Antibody recognition of a type 1 pilus tip component

An arginine, followed a helical turn later by a pair of glutamates, marks the site studied here on the type 1 pili tip component from Motiliproteus. The binder is an antibody Fv. All structures and binding effects described below come from computation, and none has been measured.

Target sequence: MAETPIASMLRSWDHHTIEHLPKVIRKIPISKDDVAKLEALAEVYQLPTEDIIANLISNALREVEEKIPYVQGSKVVRIEEGDPIYEDAGLMPKYLKAKERLERKAG

Starting Fv: VH: EVQLEESGPELVRPGTSVKISCKASGYEFTESVIGWVKQRPGHGFEWIGDINLILGRITNNEKFRGKAILTADTSSSTAYMQLSSLTSEDSAVYFCARRLYYQKQYRYWGQGTSVTVSS VL: DIVLTQAAFSNPVTLGASASISCRSSKSLLDSDGNNLLYWYLQKPGQSPQLLIYQGSKLKSGAPDRFSGSGSGTDFTLRISRVEAEDVGVYYCAQTTERPYTFGGGTKLEIK

Here is the predicted structure of the unmutated complex.
Amino acid sequence: MAETPIASMLRSWDHHTIEHLPKVIRKIPISKDDVAKLEALAEVYQLPTEDIIANLISNALREVEEKIPYVQGSKVVRIEEGDPIYEDAGLMPKYLKAKERLERKAG
Amino acid sequence: EVQLEESGPELVRPGTSVKISCKASGYEFTESVIGWVKQRPGHGFEWIGDINLILGRITNNEKFRGKAILTADTSSSTAYMQLSSLTSEDSAVYFCARRLYYQKQYRYWGQGTSVTVSS
Amino acid sequence: DIVLTQAAFSNPVTLGASASISCRSSKSLLDSDGNNLLYWYLQKPGQSPQLLIYQGSKLKSGAPDRFSGSGSGTDFTLRISRVEAEDVGVYYCAQTTERPYTFGGGTKLEIK
């Protein structure tokens, strides 16, 4: 019985088992229609709107990381038991470098 | 050569915990995903979960949520799985296995760690 | 969860004959790029699994070329030409199309 990531998230809202991580406050513009949806979800699941928003963002970022494509480059960076391992010419290496740098600044 | 060496057999009592190690060599530890698989006689293989060292993400099979805790120590190139609240159902051989981020096959496997839970 | 179905035993074969092992999936194993995320492993007694075939039909480097994989979507076959004594063991299919990753129940290869 496999659940999608969204279905798993909704189950956590229904059971009030959302993971709470350290947070920083940011002001962001959100469309009026999206605000209505967020507040309706918060009411239905009986959770604070800010918790719904934070949890949605965390889950969306997990999906984004999962979907950043590998782009096989032309350079072989190593050989593992006769199999060439090619560099990633896509965005994942750049994303990881930026994430590490920004995490150090926040720390 | 790529190698995964698991810790030795464990004979443990019900209700306790055990921590299995999986030491990697022959590749860059942080460029891989380490998975854990349970094998019981008559039950085949069950995927427990993996630790994606590239993203720093742990994913568990829901069946093992709360049972298995996956961690890693990059300084020693070692992945760990801790099994808690052991019962006879946890008696099995446990394998660690390695894959790349974008290649989903588990190409390299540890030798297996036998865990026997007996009263 | 995706269920992978295998018969527990292959038809017994004589040495040098060919054998086929089937794996049926409850869901398509194609990913968004059109790759079949289906794998074949051999486990000999007392050993860890060893990968033979990945992505349904691709032979792992170093595996004997008498092993081949075919099929797509939900029905897959591992074929062994010229079966040798060292091929005895249990053959498992496995999928990584969706989590949790799952394995077939295994098919034991028997030699007459």

Heavy and light chain residues carry the prefixes H: and L:, target residues carry none, and numbering is sequential along each chain. The arginine is R62, and its neighbours are E65 and E66. The site also takes in the N-terminus, an acidic stretch from E80 to D83, and the side chains of Y70, I85, M92 and L96. Each candidate is made from, and compared with, the working design, meaning the best one so far.

1. The swaps H:L55Q and H:R57D in CDR-H2 are predicted to destabilize the complex. Beforehand, H:L55 rests against E65, while H:R57 forms salt bridges with E65 and E66 and a hydrogen bond to the R62 backbone. The candidate cannot be placed reliably, so its contacts are unknown, although an aspartate facing these glutamates would plausibly be repelled. The starting Fv remains the working design.

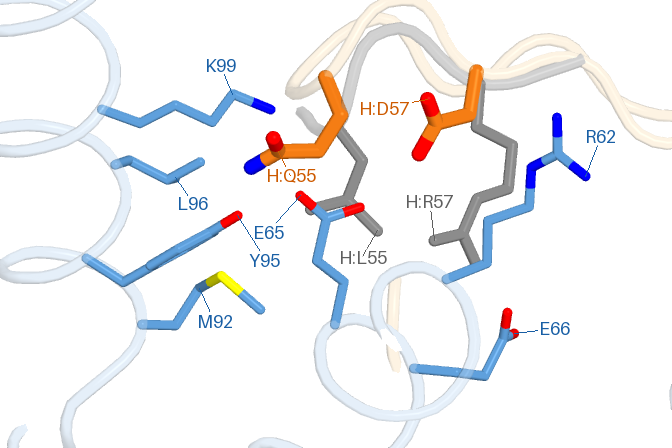
H:L55Q and H:R57D are overlaid on the earlier pose near R62, E65 and E66, with old side chains gray, new ones orange and target residues blue. Only one of the repeated predictions is pictured each time, with dashes for its possible hydrogen bonds; the text follows the consensus of the predictions, so the two can differ.

2. With H:R57H and H:R98Q, the modelled interaction gets much stronger. The histidine replaces the arginine's salt bridges with hydrogen bonds to E65 and E66 and lies against R62, which the H:I58 backbone now also engages. In CDR-H3, H:Q98 gives up a salt bridge with E80 but no longer holds a positive charge near R78. Both swaps may relieve crowding between arginines, and this candidate becomes the working design.

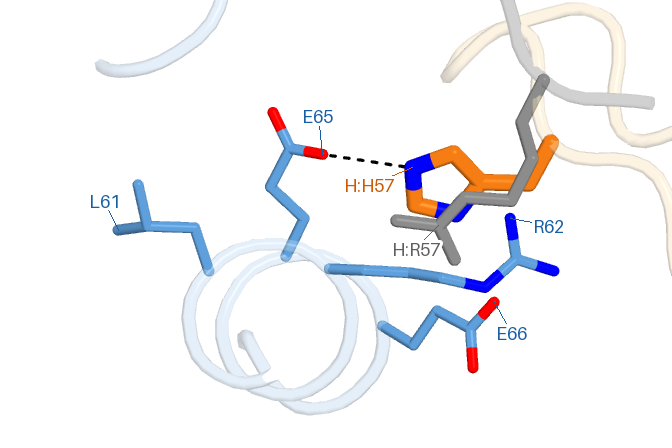
H:R57H is shown with R62, E65 and E66.

3. Combining L:S61H with L:P100G is predicted to stabilize the complex. In CDR-L2, the serine's hydrogen bond to D83 gives way to a ring that covers G82 and D83 and bonds to the G82 backbone. In CDR-L3, the glycine loses the proline's contact with A2, but H:W47 now meets A2 and H:N61 reaches M1. Removing the proline may let the N-terminus settle against the heavy chain. Both swaps are carried forward.

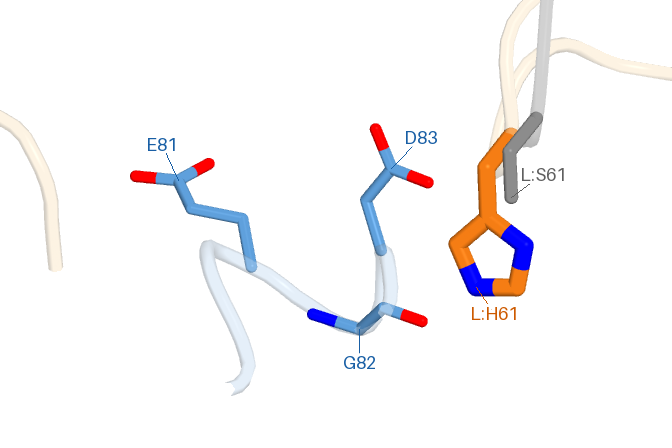
L:S61H is shown beside E81, G82 and D83.

4. H:T59D and the reversion H:Q98R leave the modelled interaction about the same. The aspartate turns a hydrogen bond with R62 into a salt bridge but sits near E66, while the arginine recovers E80 but again approaches R78. Each attraction comes with a repulsion, which may explain the balance. Neither swap is kept.

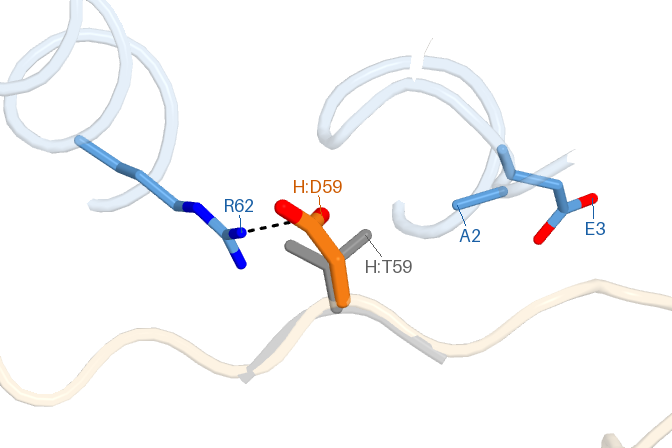
H:T59D is shown with R62, A2 and E3.

5. Pairing H:I54L with H:Q98R makes no appreciable difference to predicted stability. The leucine keeps the isoleucine's nonpolar contact with L96 and extends it to M92. H:R98 again bridges to E80, but H:R107 loses its own bridge there, so the arginines may simply be competing. The working design stands.

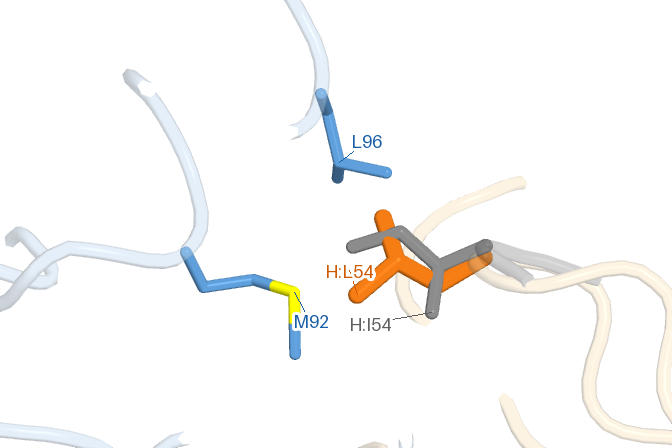
H:I54L is shown against M92 and L96.

6. The modelled interaction becomes much weaker with H:I54W and H:Y102I. The tryptophan reaches M92 as well as L96, and the isoleucine still touches Y70 from CDR-H3, so the contact partners say little about the decline. The indole may be too bulky, or Y70 may prefer an aromatic neighbour. The candidate is dropped.

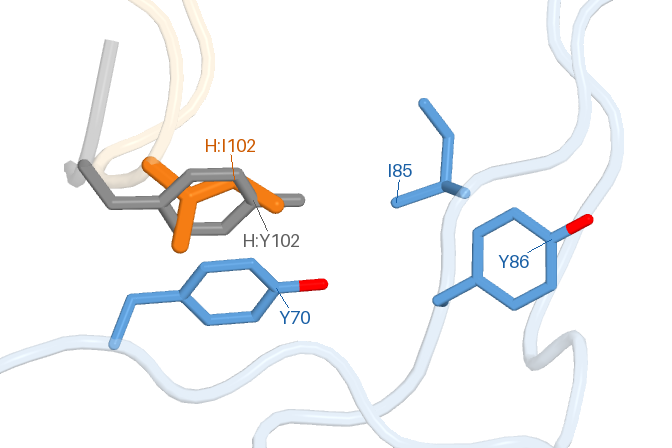
H:Y102I is shown with Y70, I85 and Y86.

7. Together, H:V33T, H:I54L and H:T59D are predicted to stabilize the complex. H:L54 stays on L96, H:D59 forms its salt bridge with R62, and position 33 in CDR-H1 makes no lasting contact before or after. H:E28 gains contact with R78 and L:R99 with P5, while H:H57 lets go of E66. The latter two swaps each brought no net gain alongside H:Q98R, so the benefit could stem from their combination, from retaining H:Q98, or indirectly from H:T33. All three enter the working design.

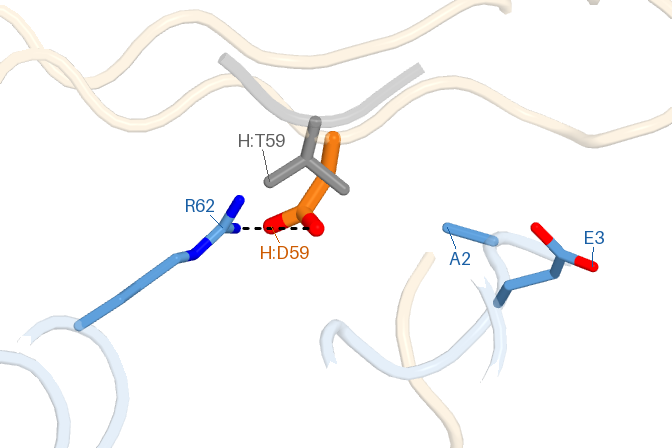
H:T59D is shown facing R62, with A2 and E3 nearby.

8. A large predicted destabilization follows H:L54Y, H:Y102F and L:R99K. The tyrosine spans M92 and L96, and the phenylalanine stays beside Y70. The clearest change is in CDR-L3, where L:R99 lies along A2, T4 and P5, bonds to the A2 backbone and bridges to E66. Lysine retains only a contact with A2, suggesting that charge alone cannot replace the arginine's reach and flat guanidinium group. The swaps are discarded.

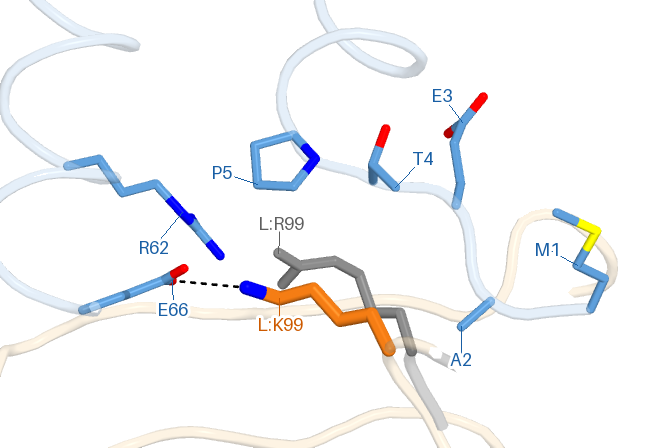
L:R99K is shown with M1 through P5, R62 and E66.

9. H:Y101L and H:Y108R, both in CDR-H3, weaken the modelled interaction. Leucine cannot make the tyrosine's hydrogen bond to D88. H:R108 gains a salt bridge with E81 but gives up a ring contact there and a hydrogen bond to the E80 backbone, while H:R107 loses its bridge to D83. Added positive charge seems insufficient compensation, and the working design is unchanged.

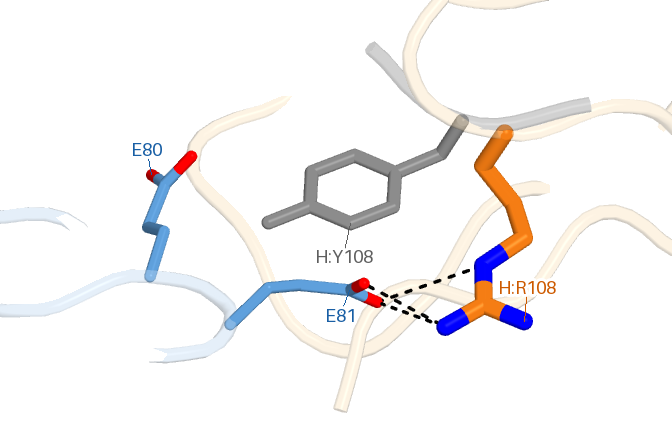
H:Y108R is shown beside E80 and E81.

10. The pair H:R107K and L:R99D is predicted to destabilize the complex severely. The lysine preserves the salt bridges with E80 and D83, whereas the aspartate only grazes A2 and loses T4, P5 and E66. A short acidic side chain at L:99 is therefore the likelier cause, although it is not tested alone. Neither swap is adopted.

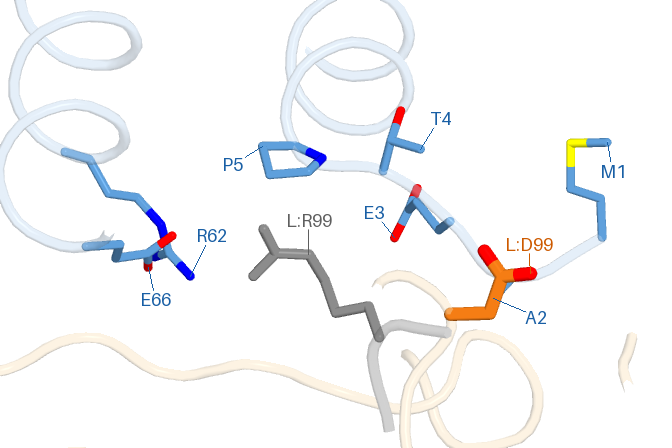
L:R99D is shown with the target's N-terminus, R62 and E66.

11. With H:D59Y and H:Y102N, the modelled interaction gets far weaker. H:Y59 trades the salt bridge with R62 for a hydrogen bond and packing against E66. H:N102 still meets Y70 but offers less surface, and neighbouring H:L100 leaves I85. Either the lost charge pair or the lost ring could be responsible, and the candidate is set aside.

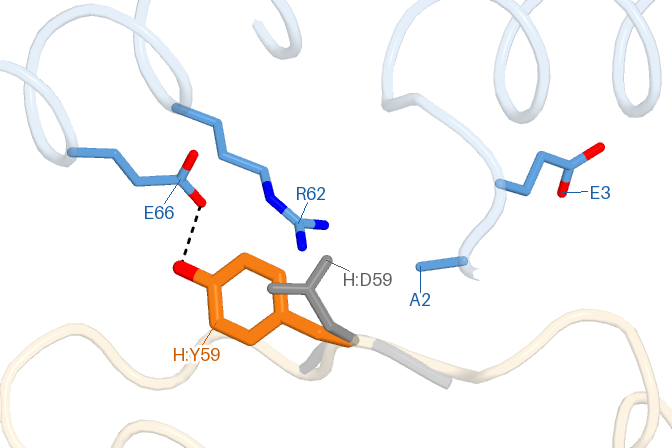
H:D59Y is shown with R62 and E66.

12. H:Y27R, H:E31Y and H:H57N are predicted to destabilize the complex. In CDR-H1, H:R27 loses the tyrosine's contact with E80 without gaining a salt bridge, and H:Y31 abandons the bridge with R78 to lie against D88 and bond to its backbone. H:N57 stays against R62 but bonds to E66 in place of E65. The new contacts apparently fall short of the old, so the working design is retained.

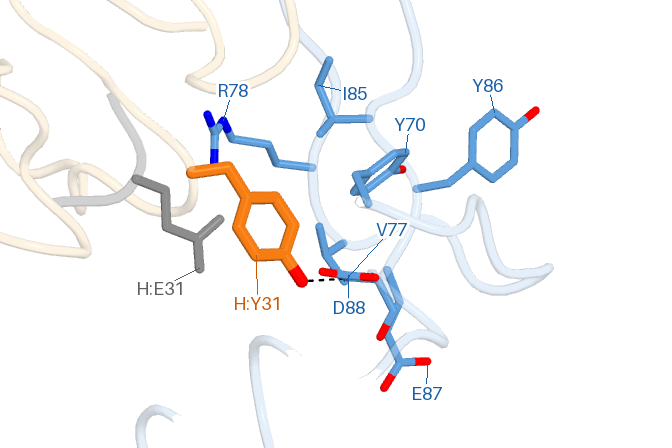
H:E31Y is shown with R78, D88 and their neighbours.

13. The swaps H:E31F, H:L54D and L:R99L greatly weaken the modelled interaction. H:F31 exchanges the R78 salt bridge for contact with P93, and H:D54 sets a charge against nonpolar L96. L:L99 keeps the backbone bond to A2 and touches A2 and T4, but loses P5 and E66. Each is a plausible liability, and none is kept.

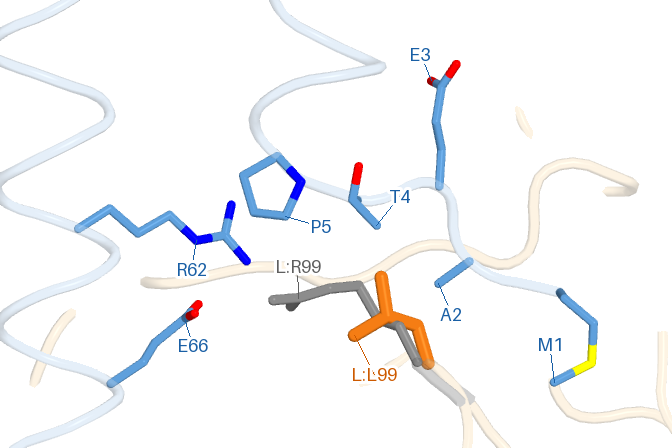
L:R99L is shown with A2, T4, P5 and E66.

14. Predicted stability falls sharply with H:I58L and H:Y101Q. Position 58 bonds to R62 through its backbone, and leucine preserves that bond. Glutamine, though polar, fails to hold D88, perhaps because it lacks the tyrosine's length and rigidity. H:Y108 and L:H61 also lose their hydrogen bonds to the backbone of the acidic stretch. The candidate is not taken forward.

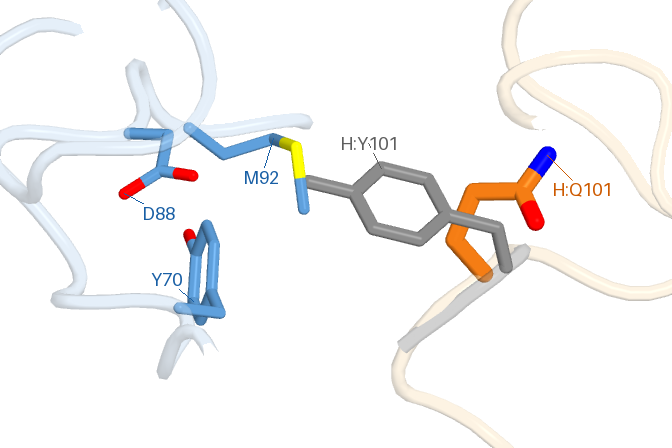
H:Y101Q is shown with Y70, D88 and M92.

15. H:E31G together with H:H57A is predicted to destabilize the complex strongly. Glycine removes the R78 salt bridge, and alanine, having lost R62 and E65, merely brushes E66. H:I58 and H:D59 release R62 as well, which hints that the histidine helps position the surrounding loop. The working design stays in place.

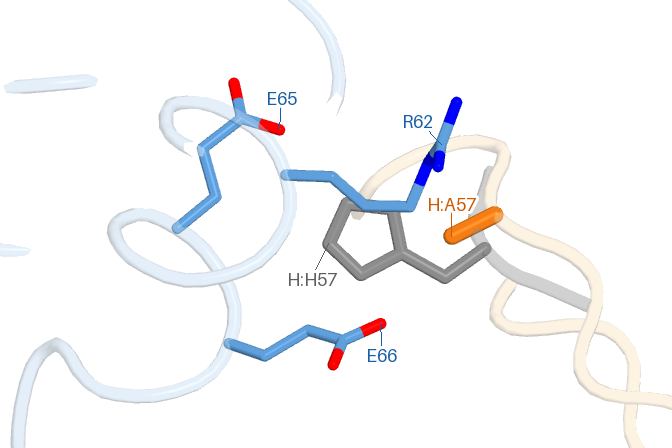
H:H57A is shown facing R62, E65 and E66.

16. The conservative set H:H57Q, H:Y102F and L:E98D makes the modelled interaction much weaker. H:Q57 still lies against R62 and bonds to E65, H:F102 still meets Y70, and L:D98 still touches M1. The contacts do not explain this result, and the swaps are not retained.

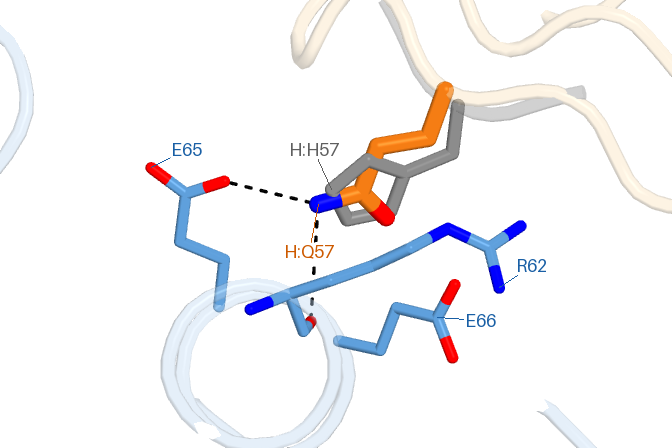
H:H57Q is shown with R62, E65 and E66.

17. H:L54A, H:Y101L and L:R99L bring a large predicted loss of stability. Alanine scarcely reaches L96, H:L101 again lacks the bond to D88, and L:L99 again loses P5 and E66. A new salt bridge between L:K60 and E81 appears unable to offset these losses, and the candidate is discarded.

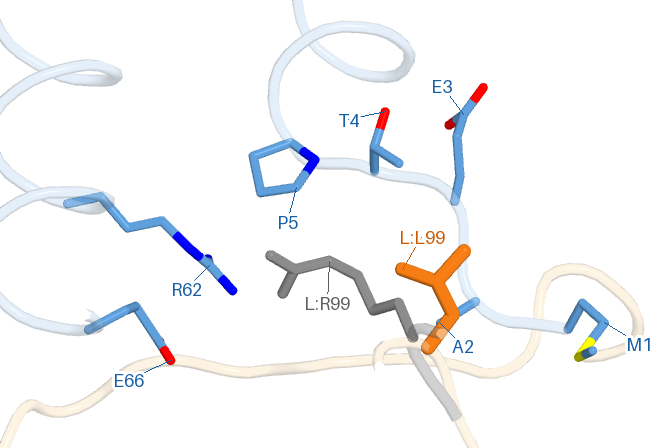
L:R99L is shown alongside M1 through P5, R62 and E66.

The best design overall is candidate 7, which carries H:V33T, H:I54L, H:R57H, H:T59D, H:R98Q, L:S61H and L:P100G. Its interface is modelled with confidence, and its predicted interaction is far stronger than that of the starting Fv.

Final Fv: VH: EVQLEESGPELVRPGTSVKISCKASGYEFTESTIGWVKQRPGHGFEWIGDINLLLGHIDNNEKFRGKAILTADTSSSTAYMQLSSLTSEDSAVYFCAQRLYYQKQYRYWGQGTSVTVSS VL: DIVLTQAAFSNPVTLGASASISCRSSKSLLDSDGNNLLYWYLQKPGQSPQLLIYQGSKLKHGAPDRFSGSGSGTDFTLRISRVEAEDVGVYYCAQTTERGYTFGGGTKLEIK

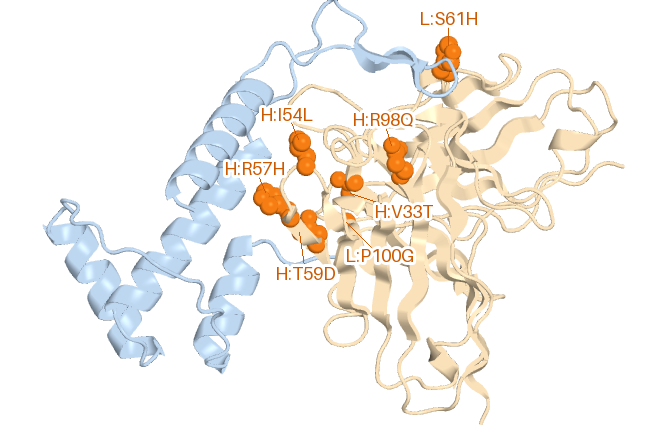
The final complex is shown with the target in pale blue, the binder in pale orange and side chains that differ from the start as orange spheres.

Because every candidate combines swaps, the preferences at single positions remain inferences. At the helix bearing R62, E65 and E66, the predictions favor histidine at H:57, with aspartate at H:59 paired to R62 and arginine at L:99 spanning the N-terminus and E66. Around the acidic stretch they favor H:R107, H:Y108 and L:H61, along with H:E31 opposite R78, while an arginine at H:98 offers no evident advantage. A medium aliphatic side chain at H:54 suits L96, and tyrosines at H:101 and H:102 suit D88 and Y70. Glycine at L:100 accompanies a closer fit between the heavy chain and the N-terminus.

The predictions disfavor aromatic, acidic or very small residues at H:54, an acid at H:57, and loss of the H:31 glutamate. Every candidate that replaces L:R99, H:Y101 or H:Y102 is also predicted to bind more weakly, even when the swap is conservative. Despite its many acidic residues, this site appears to reward well-placed rings and hydrogen bonds more than additional positive charge.